A nanobody against the protein component of ribonuclease P

The starting design was a 122-residue nanobody modelled with all three of its CDR loops against the protein component of ribonuclease P from Gammaproteobacteria.

Target sequence: MRNPKKKNPNLTKLFSCKSFRVLKKDNGDGFEVSISKKYFKLAVDRNKIKRRIKEIIRKNGYSDFLSNGFVFSVFRPFAELSYENANKEIQEAIEEIKKIS

Starting nanobody: QVQLVESGGGLVQAGGSLRLSCAASGLTFGFPEAGWFRQAPGKEREFVAAINVFGKTNYADSVKGRFTISRDNSKNTQYLQMNSLKPEDTAVYYCAAVSYVRYSLRDSRAYWGQGTQVTVSS

This is the structural model for those sequences.
């Protein structure tokens, strides 16, 4: 039996895949990359993931997603992605979200 | 098990107002899009209004300017303010929502409430 999921009434899920999930806060300030310390114990590794996500977003012209309350929730498989594959998955997620923005 | 429950329906004279609510339960996250449909006797269910997580709204032409959809994600509730009601607005009103941005409210995977009756007398 899986542990019960915590309710997050102030968050809306916009996209999900094996490597990450994209959420949006109701009062859309800031930008967050959520990375579990349980699975990513070293701060240097977590900061590297955060930098990679921000870099991909900036380089593809998605800078609006670095504000307005977006949250990238990162899962363990993200660490196994090459830069090129991470870039492709993030582009797919953002392009899907843009269709309803 | 996600549940949507409508409330606020009733009988009102033409020209009057009603406010419908749709409360959601059983959610981990808020809905990226939610809305209202209605079905009058002997007619097909028709779209009324929708709102998404970005605050973008859409209305059927027949209600535009009279109805206003809104949401309060902290309460997992959406609202339909219905003003200047006409006998033609008489219908069962259904709340609908989707859990993924790729699904439309017309998709078979949308969640639906049981409906609330709105009756507008002349």
């Amino acid at each position: 039996m899986r542990n019960p999921k915590k309710k997050n009434p102030n968050l809306t899920k916009l996209f999900s895949c094996k490597s990450f999930r994209v959420l949006k806060k109701d009062n859309g300030d800031g930008f967050e990359v959520s990375i579990s310390k349980k699975y990513f114990k070293l701060a240097v590794d977590r900061n590297k993931i955060k930098r990679r996500i921000k870099e991909i977003i900036r380089k593809n012209g998605y800078s609006d997603f670095l504000s307005n309350g977006f949250v990238f929730s990162v899962f363990r498989p993200f660490a196994e992605l090459s830069y090129e594959n991470a870039n492709k998955e993030i582009q797919e997620a953002i392009e899907e979200i843009k269709k309803i923005s | 098990q996600v549940q949507l429950v409508e409330s606020g329906g009733g009988l009102v004279q033409a020209g009057g107002s009603l406010r419908l609510s749709c409360a959601a339960s059983g959610l981990t996250f808020g809905f990226p899009e939610a809305g209202w449909f209605r079905q009058a006797p002997g007619k097909e269910r028709e779209f009324v209004a929708a709102i998404n997580v970005f605050g973008k709204t859409n209305y059927a032409d027949s209600v535009k300017g009279r109805f206003t959809i809104s949401r309060d994600n902290s309460k997992n509730t959406q609202y339909l303010q219905m003003n200047s009601l006409k006998p033609e607005d008489t219908a069962v009103y259904y709340c609908a929502a989707v859990s993924y941005v790729r699904y439309s409210l017309r998709d078979s995977r949308a969640y639906w409430g049981q409906g609330t009756q709105v009756t507008v007398s002349s």

Residues are numbered sequentially along each chain, not by an antibody scheme. CDR1 lay along the target's stretch from Asn8 to Lys13, held by backbone hydrogen bonds. CDR2 set Phe54 against a largely hydrophobic patch near the target's C terminus, while CDR3 reached the target's Lys13, Leu14 and last helix.

Nothing here was measured: the structures were computed, and the effect of each mutation was inferred from a prediction of the interface. Each step mutated the baseline, meaning the best nanobody so far.

The first step combined F54Y and K56L in CDR2. Phe54 had packed against the target's Lys24, Phe70, Ile97, Ile100 and Ser101, whereas Lys56 only grazed the last two. The pair was predicted to weaken binding greatly, and no reliable pose emerged. A tyrosine hydroxyl may be costly to bury in such a patch, although the leucine could also have contributed.

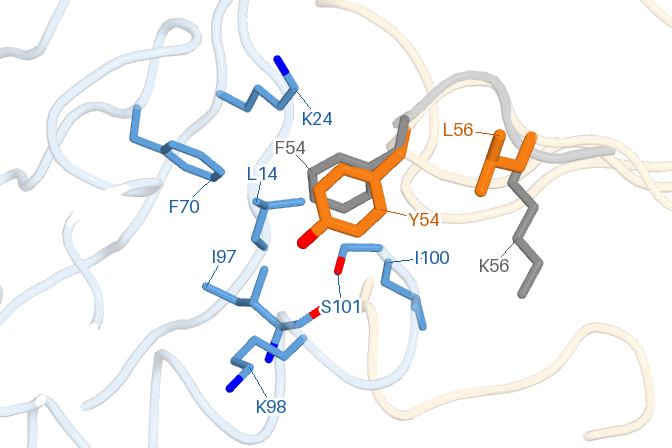
F54Y and K56L near the target's Lys24, Phe70, Ile97 and Ile100, with old side chains in gray, new ones in orange and target residues in blue. These views use one predicted model apiece and draw its polar contacts as dashes; the text follows the consensus of the predictions, so the two can differ.

Next came N52V and V101T. Asn52 had hydrogen-bonded to the backbone of the target's Ile100, and Val101 had rested on its Leu14, Glu96 and Ile100. Predicted binding fell sharply, leaving the placement uncertain. Valine's side chain cannot form that hydrogen bond, and threonine brings a hydroxyl to a mostly nonpolar contact, so either could have been responsible.

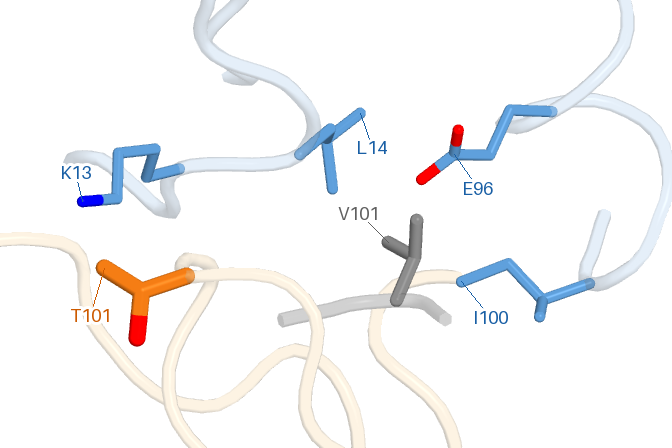
V101T beside the target's Leu14, Glu96 and Ile100.

Y100D and V101W changed neighbors in CDR3. Tyr100 had both packed on and hydrogen-bonded to the target's Lys13, and Val101 lay against its Leu14 and helix. This variant was expected to bind far more weakly and had no dependable pose. Tryptophan may have been too large for the space, and aspartate, though complementary in charge to lysine, lacks a ring to pack with.

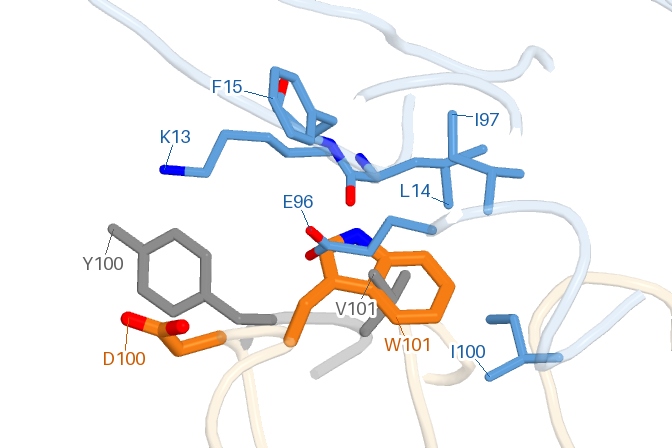
Y100D and V101W with the target's Lys13, Leu14, Phe15 and Glu96.

The following step paired G30N with V101I. Gly30 had offered only a backbone hydrogen bond to the target's Leu11, while Val101 touched its Leu14, Glu96 and Ile100. The mutations were predicted to strengthen binding, and both entered the baseline. Asn30 kept the backbone bond, added side-chain hydrogen bonds to the backbone of the target's Pro9 and Leu11, and packed on Leu11 and Thr12. Ile101 extended to the target's Ile97. Elsewhere, the binder's Val53 gained packing on Leu14, and its Arg102 on Glu96. Both mutations plausibly filled unused room, but their shares could not be separated.

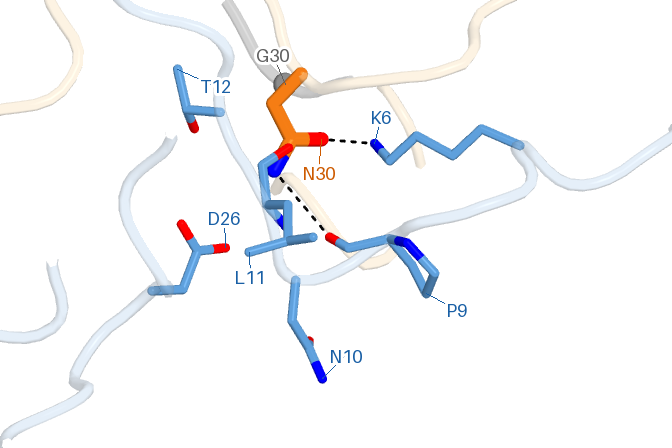
G30N alongside the target's Pro9, Leu11 and Thr12.

N30Y was then tried with V53N. Asn30 had been bonded to the target's backbone at Pro9 and Leu11, and Val53 had lain on its Thr12 and Leu14. The computed result was much weaker binding, without a convincing pose. A tyrosine ring probably could not reproduce the short amide's bonds, and asparagine at 53 put a polar group against a leucine.

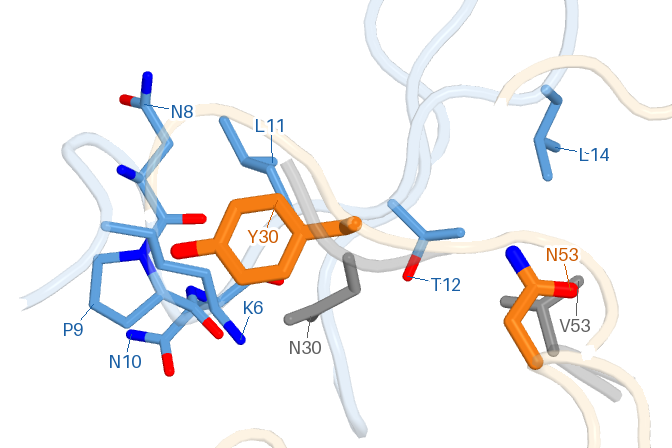
N30Y and V53N near the target's Pro9, Leu11, Thr12 and Leu14.

T28S and N30E both fell in CDR1, where Thr28 had made a backbone hydrogen bond with the target's Asn8, and Asn30 had engaged its Pro9, Leu11 and Thr12. Together they were predicted to weaken binding severely, and the pose became uncertain. Serine retains the same backbone, so suspicion falls more on glutamate, whose charged side chain cannot donate hydrogen bonds to backbone carbonyls.

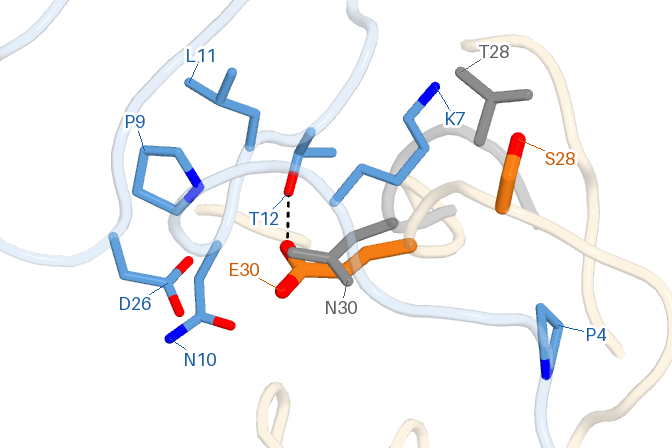
T28S and N30E with the target's Lys7, Pro9, Leu11 and Asp26.

Another step joined F54L to R102A. Phe54 had covered the patch around the target's Phe70 and Ile97, and Arg102 had formed salt bridges with its Glu92 and Glu96. Modelled binding dropped steeply, with no trustworthy arrangement of the chains. Leucine offers less surface than phenylalanine and alanine cannot pair with acids, so two anchors were probably compromised at once.

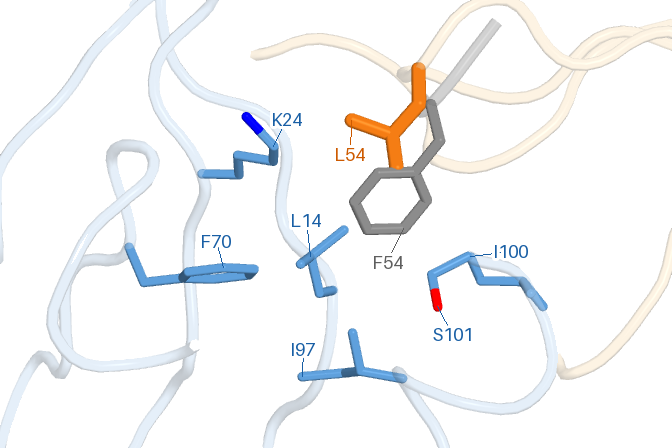
F54L facing the target's Lys24, Phe70, Ile97 and Ile100.

F29Y and P32V followed. Phe29 had packed on the target's Asn8, Leu11, Thr12, Lys13, Arg21 and Leu23, and Pro32 on its Thr12. Stronger binding was predicted, and the baseline took up both mutations. Tyr29 retained Asn8, Leu11, Lys13 and Leu23 as partners, while Val32 only brushed the target. These sparser contacts do not explain the gain. However, the binder's Asn30 now hydrogen-bonded to the target's Asp26, and its Ile101 reached Phe15, so replacing the rigid proline or adding the hydroxyl may have let the loops settle differently.

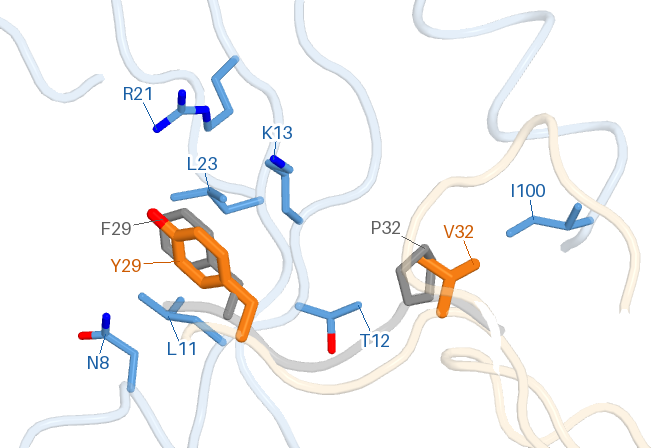
F29Y and P32V with the target's Asn8, Leu11, Thr12, Lys13 and Leu23.

The next pair was Y29L and S99Y. Tyr29 had sat among the target's Asn8, Leu11, Lys13 and Leu23, while Ser99 scarcely met its Lys13. The prediction was for a large loss of binding, and no pose was well supported. Leucine may have filled the ring's site poorly, or the new tyrosine may have crowded CDR3.

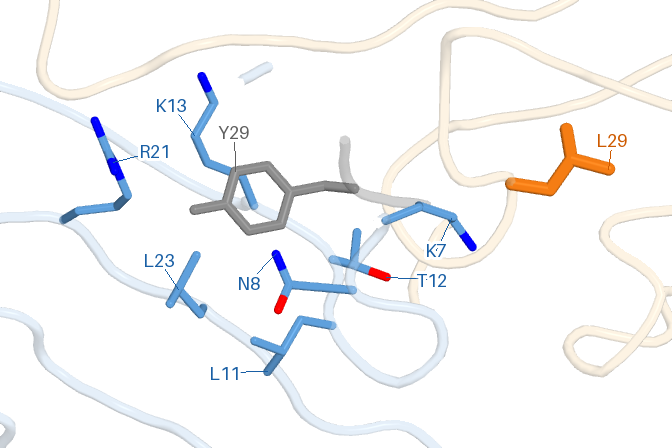
Y29L amid the target's Asn8, Leu11, Lys13 and Leu23.

N30T and I101L largely preserved side-chain size. Asn30 had hydrogen-bonded to the target's Lys7, Asp26 and nearby backbone, and Ile101 had packed on its Leu14, Phe15, Glu96, Ile97 and Ile100. Binding was predicted to be far weaker, with the placement unresolved. Shape may matter here, since threonine has less reach than asparagine and leucine branches farther from the backbone than isoleucine.

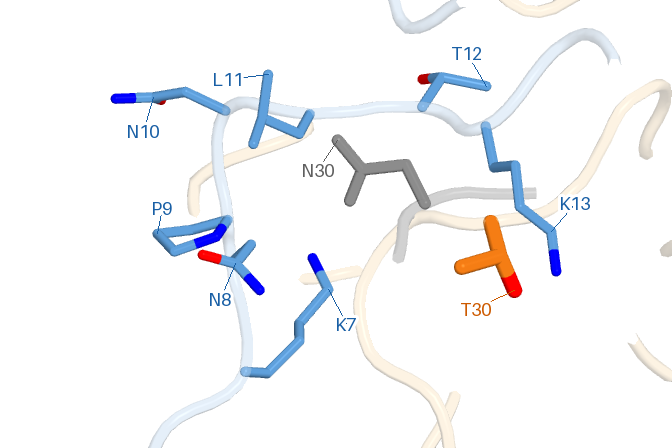
N30T beside the target's Lys7, Pro9, Leu11 and Thr12.

F31D and F54W replaced two phenylalanines. Phe31 had made only glancing contact with the target's Thr12, whereas Phe54 lay on the patch around its Phe70. The combination greatly weakened predicted binding and yielded no credible pose. Tryptophan may have overfilled the patch, though Phe31 might also have supported its own loop in a way aspartate could not.

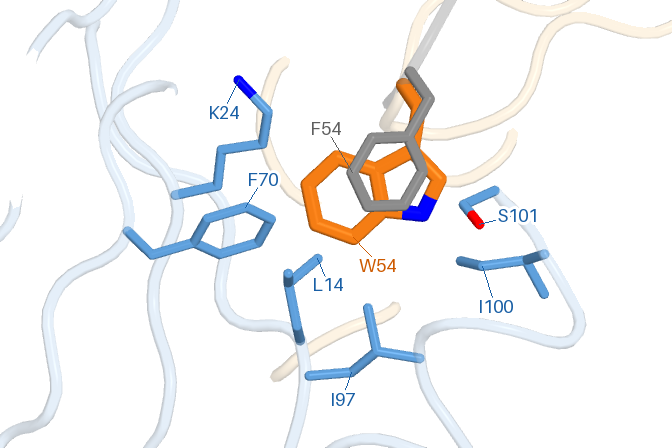
F54W against the target's Lys24, Phe70, Ile97 and Ile100.

L27R came with I101V. Leu27 had leaned on the target's Lys7, and Ile101 had spanned its Leu14, Phe15 and helix. These mutations were predicted to weaken binding. Arg27 found no stable partner, perhaps being repelled by the lysine. Val101 made a backbone hydrogen bond with Leu14 but no longer packed on Phe15, and the binder's Arg102 lost both salt bridges. New contacts from the binder's Val32 to Leu14 and Tyr100 to Lys13 apparently did not compensate.

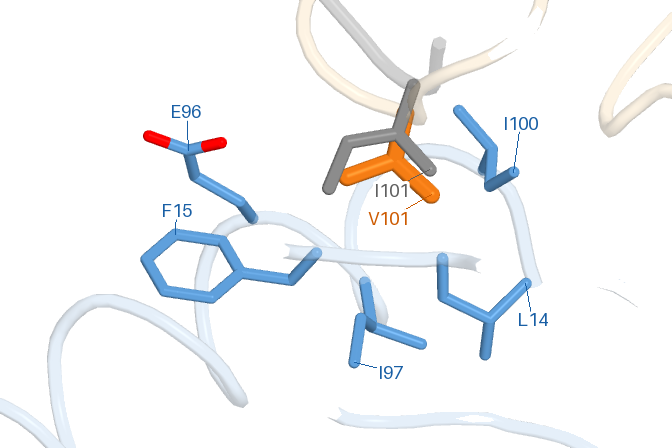
I101V with the target's Leu14, Phe15, Glu96, Ile97 and Ile100.

N52D and Y100R each introduced a charge. Asn52 had bonded to the backbone of the target's Ile100, and the binder's Tyr100 had by now shifted onto the target's Phe15. Expected binding was much poorer, and the chains had no settled pose. Aspartate lacks the amide's hydrogen-bond donor, while arginine gave up an aromatic contact and brought positive charge near the target's Lys13; either may have hurt.

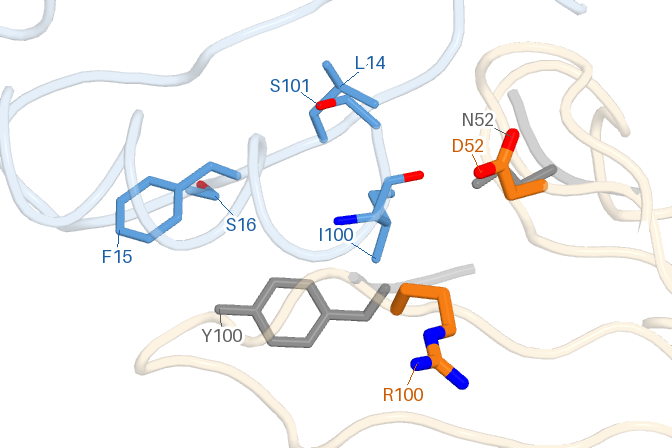
N52D and Y100R near the target's Phe15, Ile100 and Ser101.

Y29R and N52E were tested together. Tyr29 had packed between the target's Leu11, Lys13 and Leu23, and Asn52 had held the backbone of its Ile100. A large weakening of binding was predicted, with no reliable pose. Arginine may have been unwelcome near the target's Lys13 and Arg21, and glutamate, like the other replacements at 52, offered no side-chain donor.

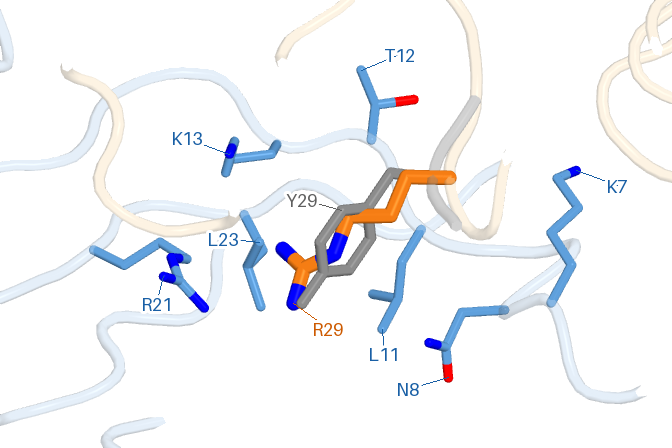
Y29R among the target's Leu11, Lys13, Arg21 and Leu23.

V32R accompanied F54E. Val32 had just skimmed the target's Thr12, Lys13 and Ile100, while Phe54 packed broadly around its Phe70 and Ile97. The variant fared far worse in predicted binding and could not be placed with confidence. Burying glutamate against nonpolar residues is likely to be costly, and arginine may have been too long or too positive beside Lys13.

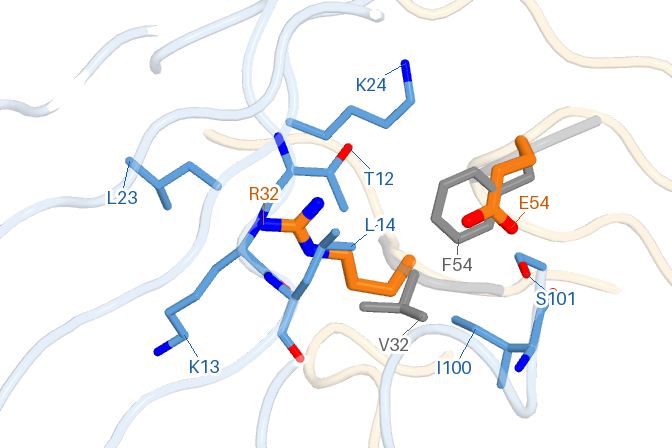
V32R and F54E with the target's Thr12, Lys13, Lys24 and Ile100.

N30G restored a starting residue, alongside R106Y. Asn30 had bonded to the target's Lys7, Asp26 and backbone, whereas Arg106 had no persistent target contact. Weaker binding was predicted. Gly30 kept only the backbone bond to the target's Leu11, and Tyr106 likewise stayed out of the interface. Losing the asparagine's contacts is the simplest explanation, although an indirect effect of position 106 was not excluded.

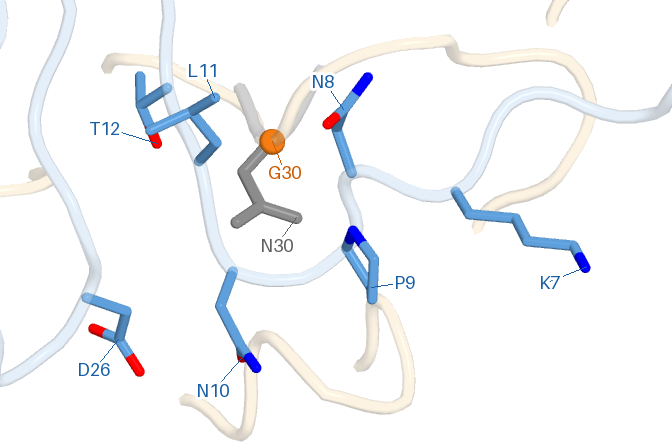
N30G next to the target's Lys7, Pro9, Leu11 and Asp26.

Y29F and I101V both restored starting residues. Tyr29 had packed on the target's Asn8, Leu11, Lys13 and Leu23, and Ile101 on its Leu14, Phe15 and helix. The two were predicted to weaken binding greatly, and no dependable pose remained. Both residues had been accommodated earlier, so the contacts do not explain the size of this loss. Their effects may depend on neighbors such as the binder's Val32.

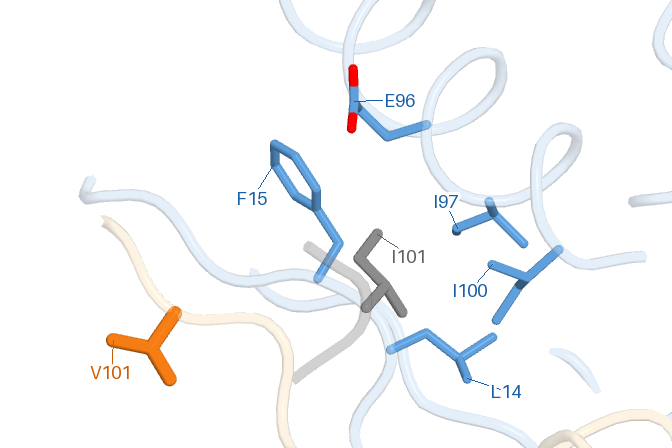
I101V facing the target's Leu14, Phe15, Ile97 and Ile100.

The best design overall carried F29Y, G30N, P32V and V101I. It was predicted to bind far more strongly than the starting nanobody, with a confidently modelled interface.

Final nanobody: QVQLVESGGGLVQAGGSLRLSCAASGLTYNFVEAGWFRQAPGKEREFVAAINVFGKTNYADSVKGRFTISRDNSKNTQYLQMNSLKPEDTAVYYCAAVSYIRYSLRDSRAYWGQGTQVTVSS

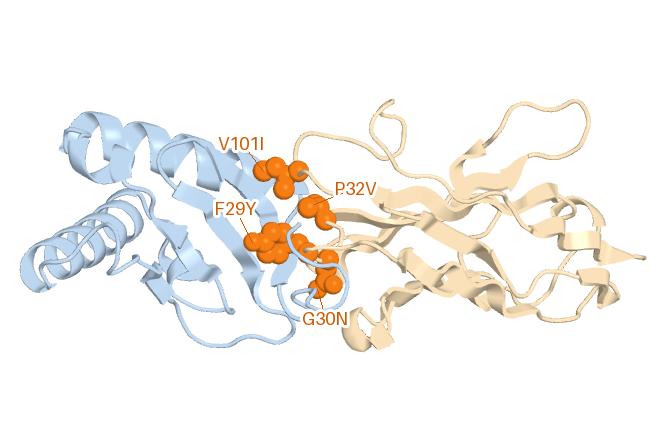
The whole final complex, with the target in pale blue, the binder in pale orange and side chains that differ from the start as orange spheres.

Because mutations came in pairs, the preferences at single positions remain inferences. Along the target's Lys7 to Lys13 stretch, the predictions favor backbone hydrogen bonds from binder positions 28 and 30, an aromatic ring at 29 (tyrosine, alongside Val32) and asparagine at 30, which can bond to both the target's backbone and its Lys7 and Asp26.

On the hydrophobic surface formed by the target's Leu14, Phe15, Phe70, Ile97 and Ile100, they favor closely fitted nonpolar groups: phenylalanine at binder position 54, isoleucine at 101 and valine at 53, with the ring of Tyr100 on the target's Phe15. At its edge they favor a hydrogen-bond donor, Asn52, for the target's backbone, and Arg102 for the target's Glu92 and Glu96.

The predictions argue against polar or oversized groups on that hydrophobic surface, acids in place of the binder's two interface asparagines at 30 and 52, and added arginines near the target's Lys7 and Lys13. Even close substitutes at 30, 54 and 101 appeared only in variants with weaker predicted binding, which suggests that this target rewards exact shape as well as suitable chemistry.